# Mutating a nanobody against a deazaflavin-dependent oxidoreductase

The target is a nitroreductase family deazaflavin-dependent oxidoreductase from an Anaerolineales bacterium: MEQQLDEGLKQDRTIDITTIGRTTGAKRRIEIWFFNIDGRIYITGSPGTRGWYANMLANPKITFHLKCTVRGDIPGRAYPVTDTKERQRVLLAIFDELDGDRDLDMWITRSPLVEVDPCMDKVEIC

The starting binder is a nanobody: DVQLQASGGGSVQAGGSLRLSCVASQNLSNASALGWYRQVPGSQRERVALIFKDFTSYAGSVEGRFTISRDNAKNSIYLQMNNLKPEDSAVYYCRARGKDTYWGQGTQVTVSS

Here is the predicted structure of the unmutated complex.
């Protein structure tokens, strides 16, 4: 089970996540892409207001719901990536995996970006 | 189509330097991304350094030691590798991405302890 979940985190892109609503406290489940960059997990979106990001800032506990190569739920903790140098490293690596042209300056300065620690062997700490 | 020719690999002792070159058969000024990747046998090819327009990005393991650059007049991409470590040993591939993606044939870098 845990080994299969690790493989899903390396191979999949499309996932559901559950966040805790910033205002209501209610669980919110959405579909989103995640990115495995150098063994670390990231979620990003286009510049602008994103509910999932606001929720994660208010409560970093989330659940990954793998649904493609492997099916399973993984608790995790979201950490905002705010350092400009680290944002540049990660976002350019993400764009290297994607097609299309993007406003790199706007994304590096204004996109929501979180790193997610999937708490597979650290459930007590999450 | 675009052909990429990588060169400059070799054997060095730890702490040494190498400069990799990658020459394209066509102008690279319109490429959306240029980069260097590396691969050891049995592993997936991993990103080392990228140029996206005016931005660069480096893998954490090479930050501060490697520098990617381009010379559009020579249709070339370079990777300056300083303070090399045994963990940097790999086949290094250059890549250019525009409408299509093109890879060089690779050049071997071997760093001995």
């Amino acid at each position: 089970m845990e080994q299969q979940l690790d493989e899903g985190l390396k191979q999949d892109r499309t996932i559901d996540i559950t966040t805790i609503g910033r205002t209501t406290g209610a669980k919110r489940r959405i579909e989103i892409w995640f990115f495995n960059i150098d063994g670390r997990i990231y979620i990003t979106g286009s510049p602008g207001t994103r509910g999932w990001y606001a929720n994660m800032l208010a409560n970093p506990k989330i659940t990954f719901h793998l649904k493609c190569t492997v099916r399973g739920d993984i608790p995790g903790r979201a950490y905002p990536v705010t350092d400009t140098k680290e944002r540049q490293r990660v976002l350019l690596a993400i764009f290297d995996e994607l097609d299309g042209d993007r406003d790199l300056d706007m994304w590096i300065t204004r996109s929501p970006l979180v790193e997610v620690d999937p708490c597979m062997d650290k459930v007590e700490i999450c | 189509d675009v052909q990429l020719q990588a060169s400059g690999g070799g054997s060095v002792q730890a702490g040494g330097s190498l400069r990799l070159s990658c020459v394209a058969s066509q102008n690279l000024s319109n490429a959306s991304a240029l980069g260097w990747y590396r691969q050891v046998p049995g592993s997936q090819r991993e990103r080392v350094a990228l140029i996206f327009k005016d931005f660069t990005s480096y893998a954490g393991s090479v930050e501060g030691r490697f520098t990617i650059s381009r010379d559009n007049a020579k249709n070339s991409i370079y990777l300056q590798m300083n303070n090399l470590k045994p963990e940097d040993s790999a086949v290094y591939y250059c890549r250019a991405r525009g409408k299509d993606t093109y890879w060089g044939q690779g050049t071997q870098v071997t760093v001995s302890s």

The site is mainly helical, spanning target Gln88 to Asp96 and Leu104 to Ile108, with Asp38 and Leu98 in loops. The binder meets it with CDR2, CDR3 and framework residues. Numbering is sequential along each chain and follows no antibody scheme.

All structures and outcomes here are computed predictions, plausible but untested by experiment. Each step mutates the parent, meaning the best design so far.

## Step 1: R95Y

Binder Arg95, in CDR3, forms a salt bridge with target Asp96. A colleague expects R95Y to bind more poorly than the parent. Does the prediction agree?

Result: Yes, predicted binding is weaker. The model cannot place this variant reliably. Tyrosine has no positive charge to offer Asp96, which probably explains the loss.

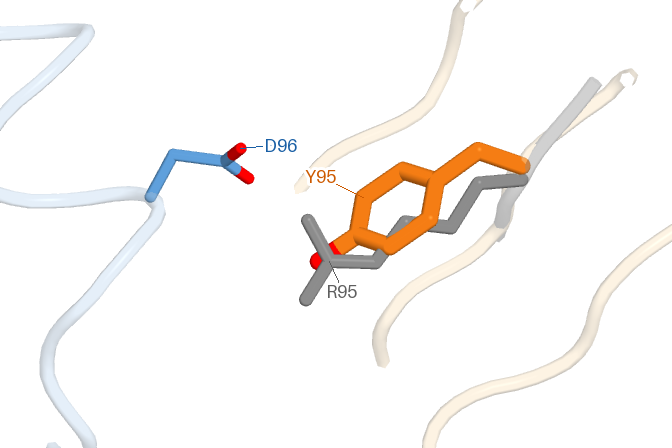
R95Y laid onto the parent's pose beside Asp96, with the old side chain gray, the new one orange and target residues blue. Dashes in these pictures mark polar contacts in a single prediction; a bond that most other predictions lack is treated as absent in the text.

## Step 2: F55Y

Binder Phe55, in CDR2, rests against target Gln88, Leu92, Leu104, Asp105 and Ile108. Would you predict F55Y to be affinity-enhancing, affinity-reducing or affinity-neutral?

Result: Affinity-enhancing, by prediction. Tyr55 keeps the packing on Gln88, Leu92, Leu104 and Ile108 and hydrogen-bonds to Asp105. A ring tipped with a hydroxyl seems to suit this greasy patch with an acidic edge. F55Y becomes the parent.

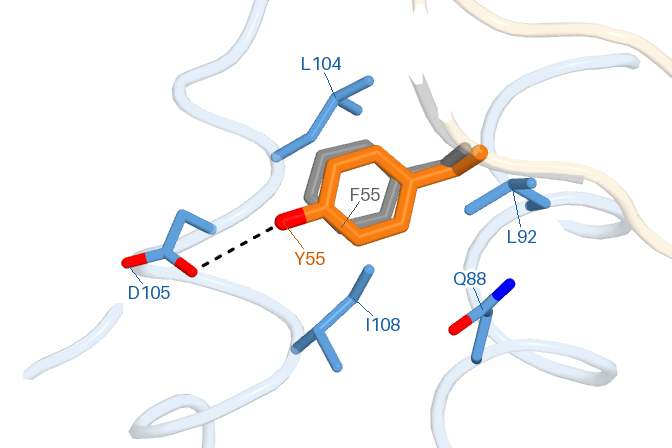
F55Y among target Gln88, Leu92, Leu104, Asp105 and Ile108.

## Step 3: R95K

The parent still pairs Arg95 with target Asp96. Is R95K predicted to strengthen or weaken binding?

Result: Neither; predicted binding stays about the same. Lys95 also forms the salt bridge, suggesting that positive charge matters more than arginine's particular shape. Arg95 stays.

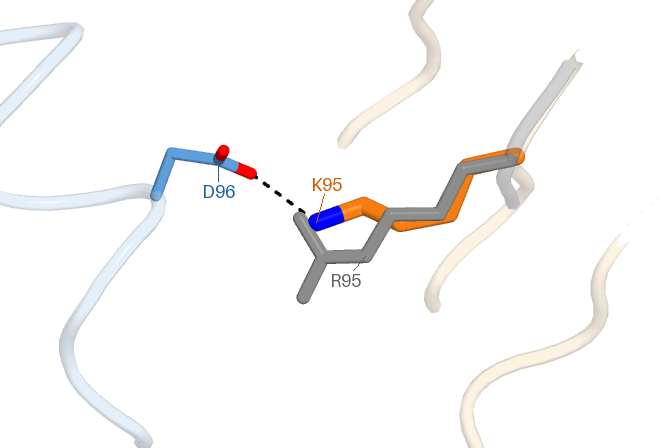
R95K beside target Asp96.

## Step 4: T56I

Binder Thr56, in CDR2, hydrogen-bonds through its backbone to target Gln88. Could T56I give a tighter hold?

Result: No, the modelled hold is looser. The backbone bond survives, and binder Lys53 gains a salt bridge with target Asp101. However, binder Phe52 loses its packing on Asp96, and binder Ser57 its hydrogen bond to the target's Arg89 backbone. The loop may sit less comfortably. Thr56 stays.

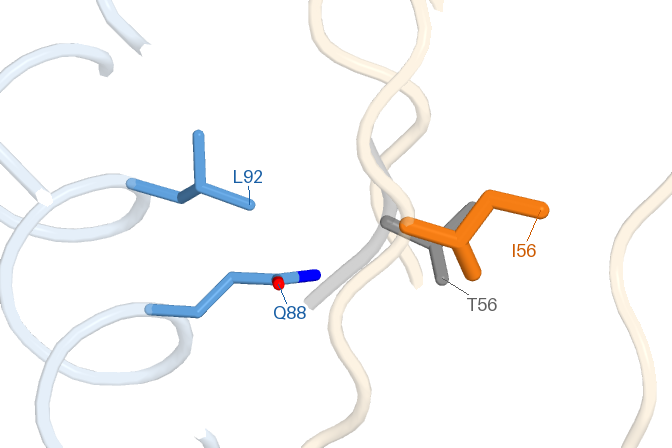
T56I near target Gln88 and Leu92.

## Step 5: T56H

T56H puts a ring on the same residue, whose backbone bonds to target Gln88. Does this variant bind less or more avidly than the parent?

Result: Less avidly, the model predicts. The backbone bond persists, and binder Arg47 gains a salt bridge with target Glu97, so the contacts do not explain the decline.

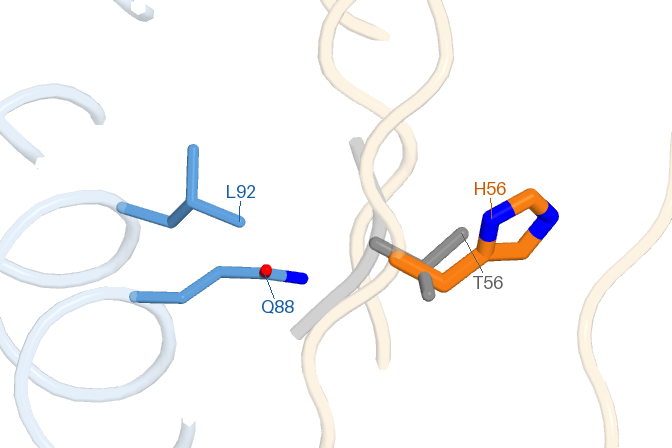
T56H near target Gln88 and Leu92.

## Step 6: L50F

Binder Leu50, in CDR2, packs against target Leu92 and Asp96. Is a colleague right to expect poorer binding from L50F?

Result: Yes, predicted binding is far poorer, and no dependable pose emerges. Phenylalanine is still hydrophobic, but its broad, rigid ring may not fit against the helix.

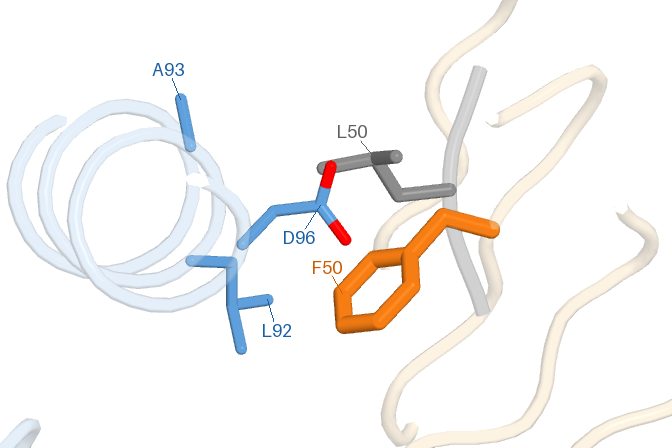
L50F facing target Leu92, Ala93 and Asp96.

## Step 7: T56N

T56N places a small amide at the residue whose backbone bonds to target Gln88. Does it enhance affinity, reduce it or leave it unchanged?

Result: It reduces predicted affinity, and the binder's placement becomes uncertain. Nonpolar, aromatic and polar replacements all trail threonine. Perhaps its short, branched, hydroxyl-bearing side chain supports the loop's shape, though the contacts cannot show this.

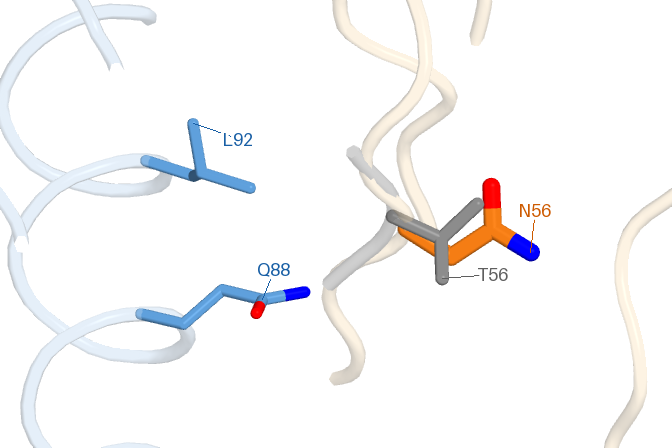
T56N near target Gln88 and Leu92.

## Step 8: Y55H

Binder Tyr55 packs on target Gln88, Leu92, Leu104 and Ile108 and hydrogen-bonds to Asp105. Is Y55H expected to strengthen or weaken binding?

Result: It is predicted to weaken it, with the pose left in doubt. Histidine's smaller, more polar ring probably covers the hydrophobic patch less well and may fall short of Asp105. Tyr55 stays.

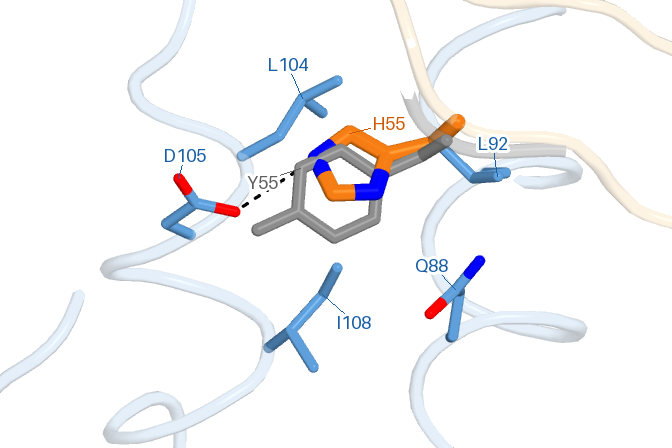
Y55H among target Gln88, Leu92, Leu104, Asp105 and Ile108.

## Step 9: L50R

L50R brings a positive charge to where binder Leu50 touches target Leu92 and Asp96. Could it tighten the hold?

Result: No, the predicted hold is much looser, and the model finds no convincing arrangement. Despite the nearby acid, a long, charged side chain probably fits badly against Leu92.

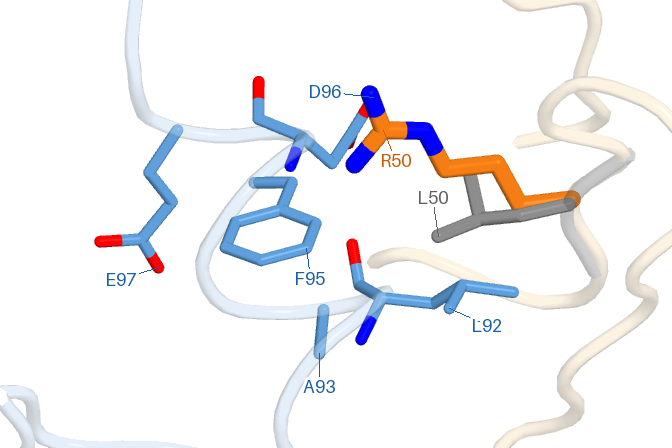
L50R laid onto the parent's pose near target Leu92, Ala93, Phe95, Asp96 and Glu97.

## Step 10: L50H

L50H sets a small polar ring in leucine's place against target Leu92 and Asp96. Is binding more avid or less?

Result: Far less avid, as computed, with no trustworthy pose. Even a modest ring appears unsuitable, perhaps through both its flat shape and its polarity.

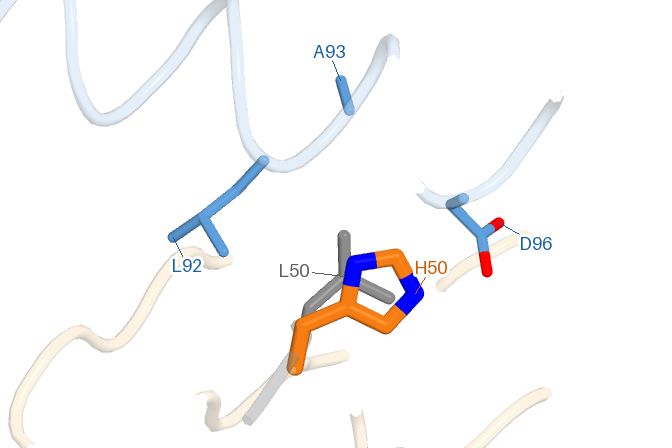
L50H facing target Leu92, Ala93 and Asp96.

## Step 11: S57D

Binder Ser57, in CDR2, hydrogen-bonds to the backbone of target Arg89 and touches Leu92. A colleague thinks S57D binds more poorly. Do you agree?

Result: The prediction sides with your colleague, by a wide margin, and yields no settled pose. Aspartate probably cannot donate serine's hydrogen bond, and it would press a charge against Leu92. Ser57 stays.

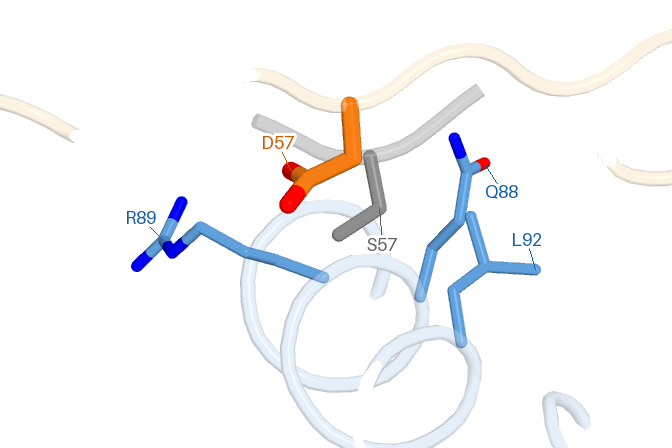
S57D near target Gln88, Arg89 and Leu92.

## Step 12: L50I

L50I moves the branch point of the side chain touching target Leu92 and Asp96. How would you categorise it: affinity-enhancing, affinity-reducing or affinity-neutral?

Result: Affinity-neutral in the model. Ile50 packs on the same residues, suggesting that the position accepts an aliphatic side chain of leucine's size. Leu50 stays.

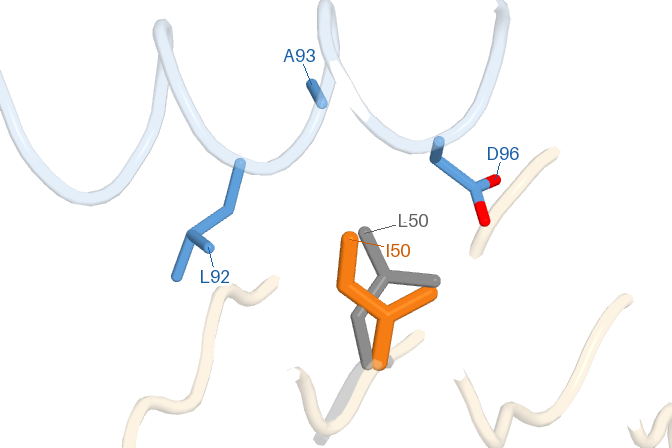
L50I facing target Leu92, Ala93 and Asp96.

## Step 13: Y55S

Y55S keeps a hydroxyl but removes the ring from the residue that bonds to target Asp105 and packs on Gln88, Leu92, Leu104 and Ile108. Should binding strengthen or weaken?

Result: It is predicted to weaken sharply, and the docking is unreliable. Serine is probably too short either to cover the patch or to reach Asp105.

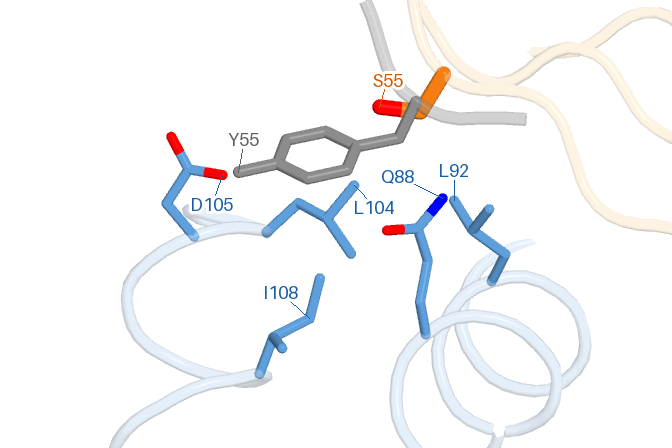
Y55S among target Gln88, Leu92, Leu104, Asp105 and Ile108.

## Step 14: L50Y

L50Y offers a ring and a hydroxyl where binder Leu50 meets target Leu92 and Asp96. Might the hold be tighter?

Result: No, the computed hold is far looser, with no clear binding position. Every ring tried here fares badly, which points to limited room.

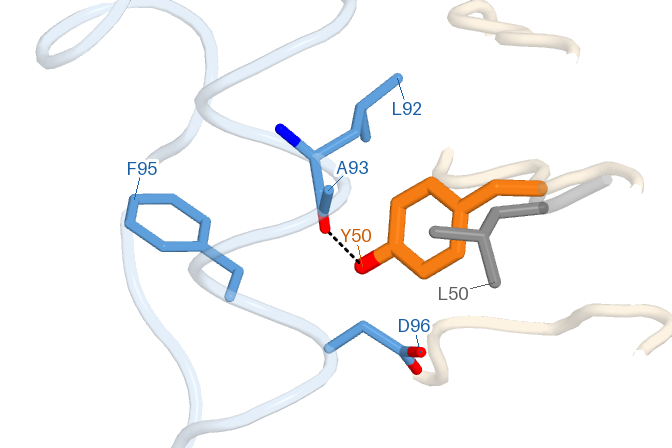
L50Y near target Leu92, Ala93, Phe95 and Asp96.

## Step 15: F52Y

Binder Phe52, in CDR2, lies against target Leu92, Phe95, Asp96 and Leu104. Does F52Y bind less or more avidly than the parent?

Result: More avidly, according to the prediction. Tyr52 keeps only Leu92 and Leu104, and the surrounding contacts shift. Binder Lys53 gains a salt bridge with target Asp105, Ser57 packs on target Arg89, and the Gly60 backbone hydrogen-bonds to target Asp38. Meanwhile, binder Tyr55 leaves Leu92 and Leu104, and Thr56 loses its bond to Gln88.

The new hydroxyl has no evident target partner, so the benefit may come from CDR2 settling differently. F52Y joins F55Y in the parent.

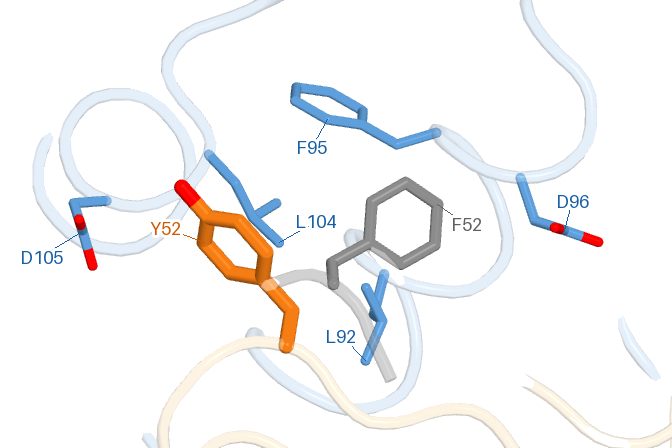
F52Y among target Leu92, Phe95, Asp96, Leu104 and Asp105.

## Step 16: Y55G

Binder Tyr55 now packs on target Gln88, Asp105 and Ile108, still hydrogen-bonding to Asp105. Is a colleague right that Y55G binds more poorly?

Result: Yes, much more poorly in the model, which cannot settle on a pose. Glycine offers neither side-chain packing nor a hydroxyl, and it may also loosen the loop. Tyr55 stays.

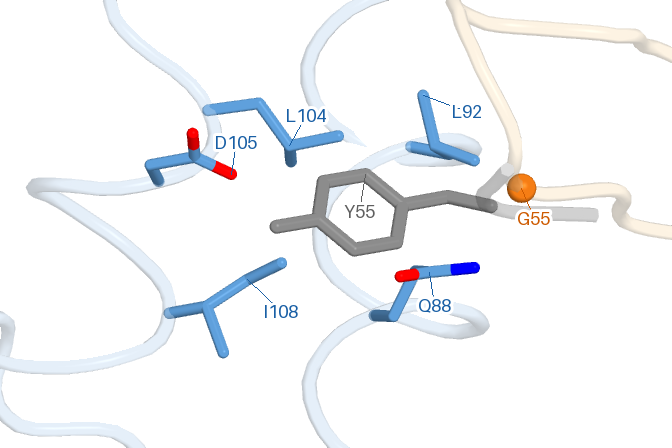
Y55G among target Gln88, Leu92, Leu104, Asp105 and Ile108.

## Step 17: A33L

Binder Ala33, in CDR1, makes no lasting contact with the target. Is A33L affinity-enhancing, affinity-reducing or affinity-neutral?

Result: It is predicted to enhance affinity. Leu33 packs on target Asp96, although the binder's Gly60 loses its bond to Asp38. The longer side chain probably fills space that alanine leaves empty. A33L is kept.

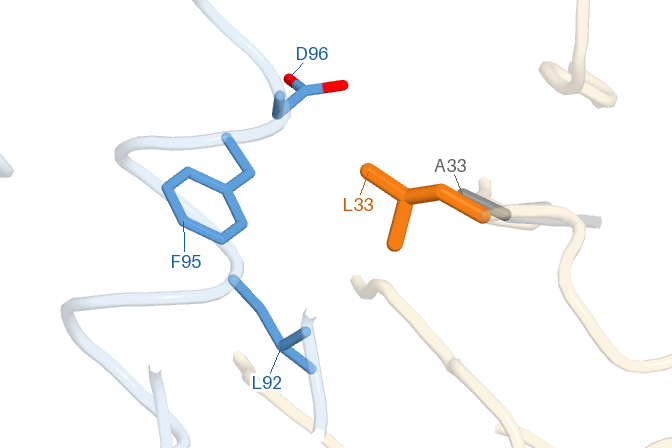
A33L near target Leu92, Phe95 and Asp96.

## The final design

The best design carries A33L, F52Y and F55Y: DVQLQASGGGSVQAGGSLRLSCVASQNLSNASLLGWYRQVPGSQRERVALIYKDYTSYAGSVEGRFTISRDNAKNSIYLQMNNLKPEDSAVYYCRARGKDTYWGQGTQVTVSS

It is predicted to bind far better than the starting nanobody, though confidence in its modelled interface is only moderate.

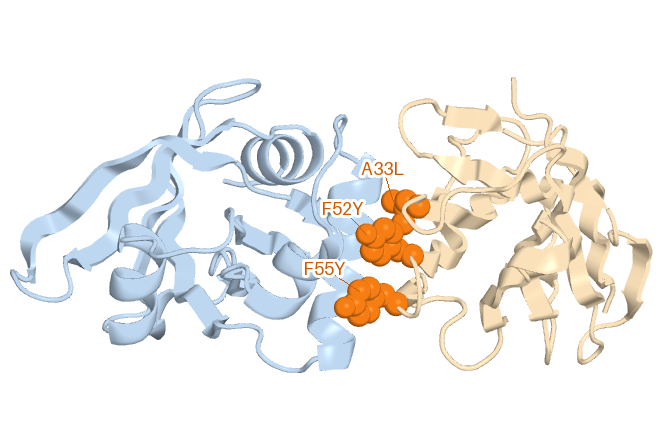
The whole final complex, with the target pale blue, the binder pale orange and the mutated side chains as orange spheres.

## What this target wants

The predictions favor a binder that surrounds target Asp96. Binder position 95 supplies a positive charge, arginine or lysine, while Leu33 adds packing and Tyr37 a hydrogen bond. Binder Arg97 bonds to the backbone of target Phe95, Asp96 and Leu98, and Arg47 pairs with target Asp38. Tyr37, Arg47 and Arg97 are never mutated, so their importance is untested.

Along the helices, the predictions favor leucine or isoleucine at binder position 50 against Leu92, and tyrosine at 52 over Leu92 and Leu104. Position 55 does best with tyrosine, which covers Gln88 and Ile108 and bonds to Asp105, also the partner of binder Lys53. Threonine at 56 and serine at 57 outdo the replacements tried.

The model disfavors rings or arginine at 50, smaller residues at 55, aspartate at 57 and trading the charge at 95 for tyrosine.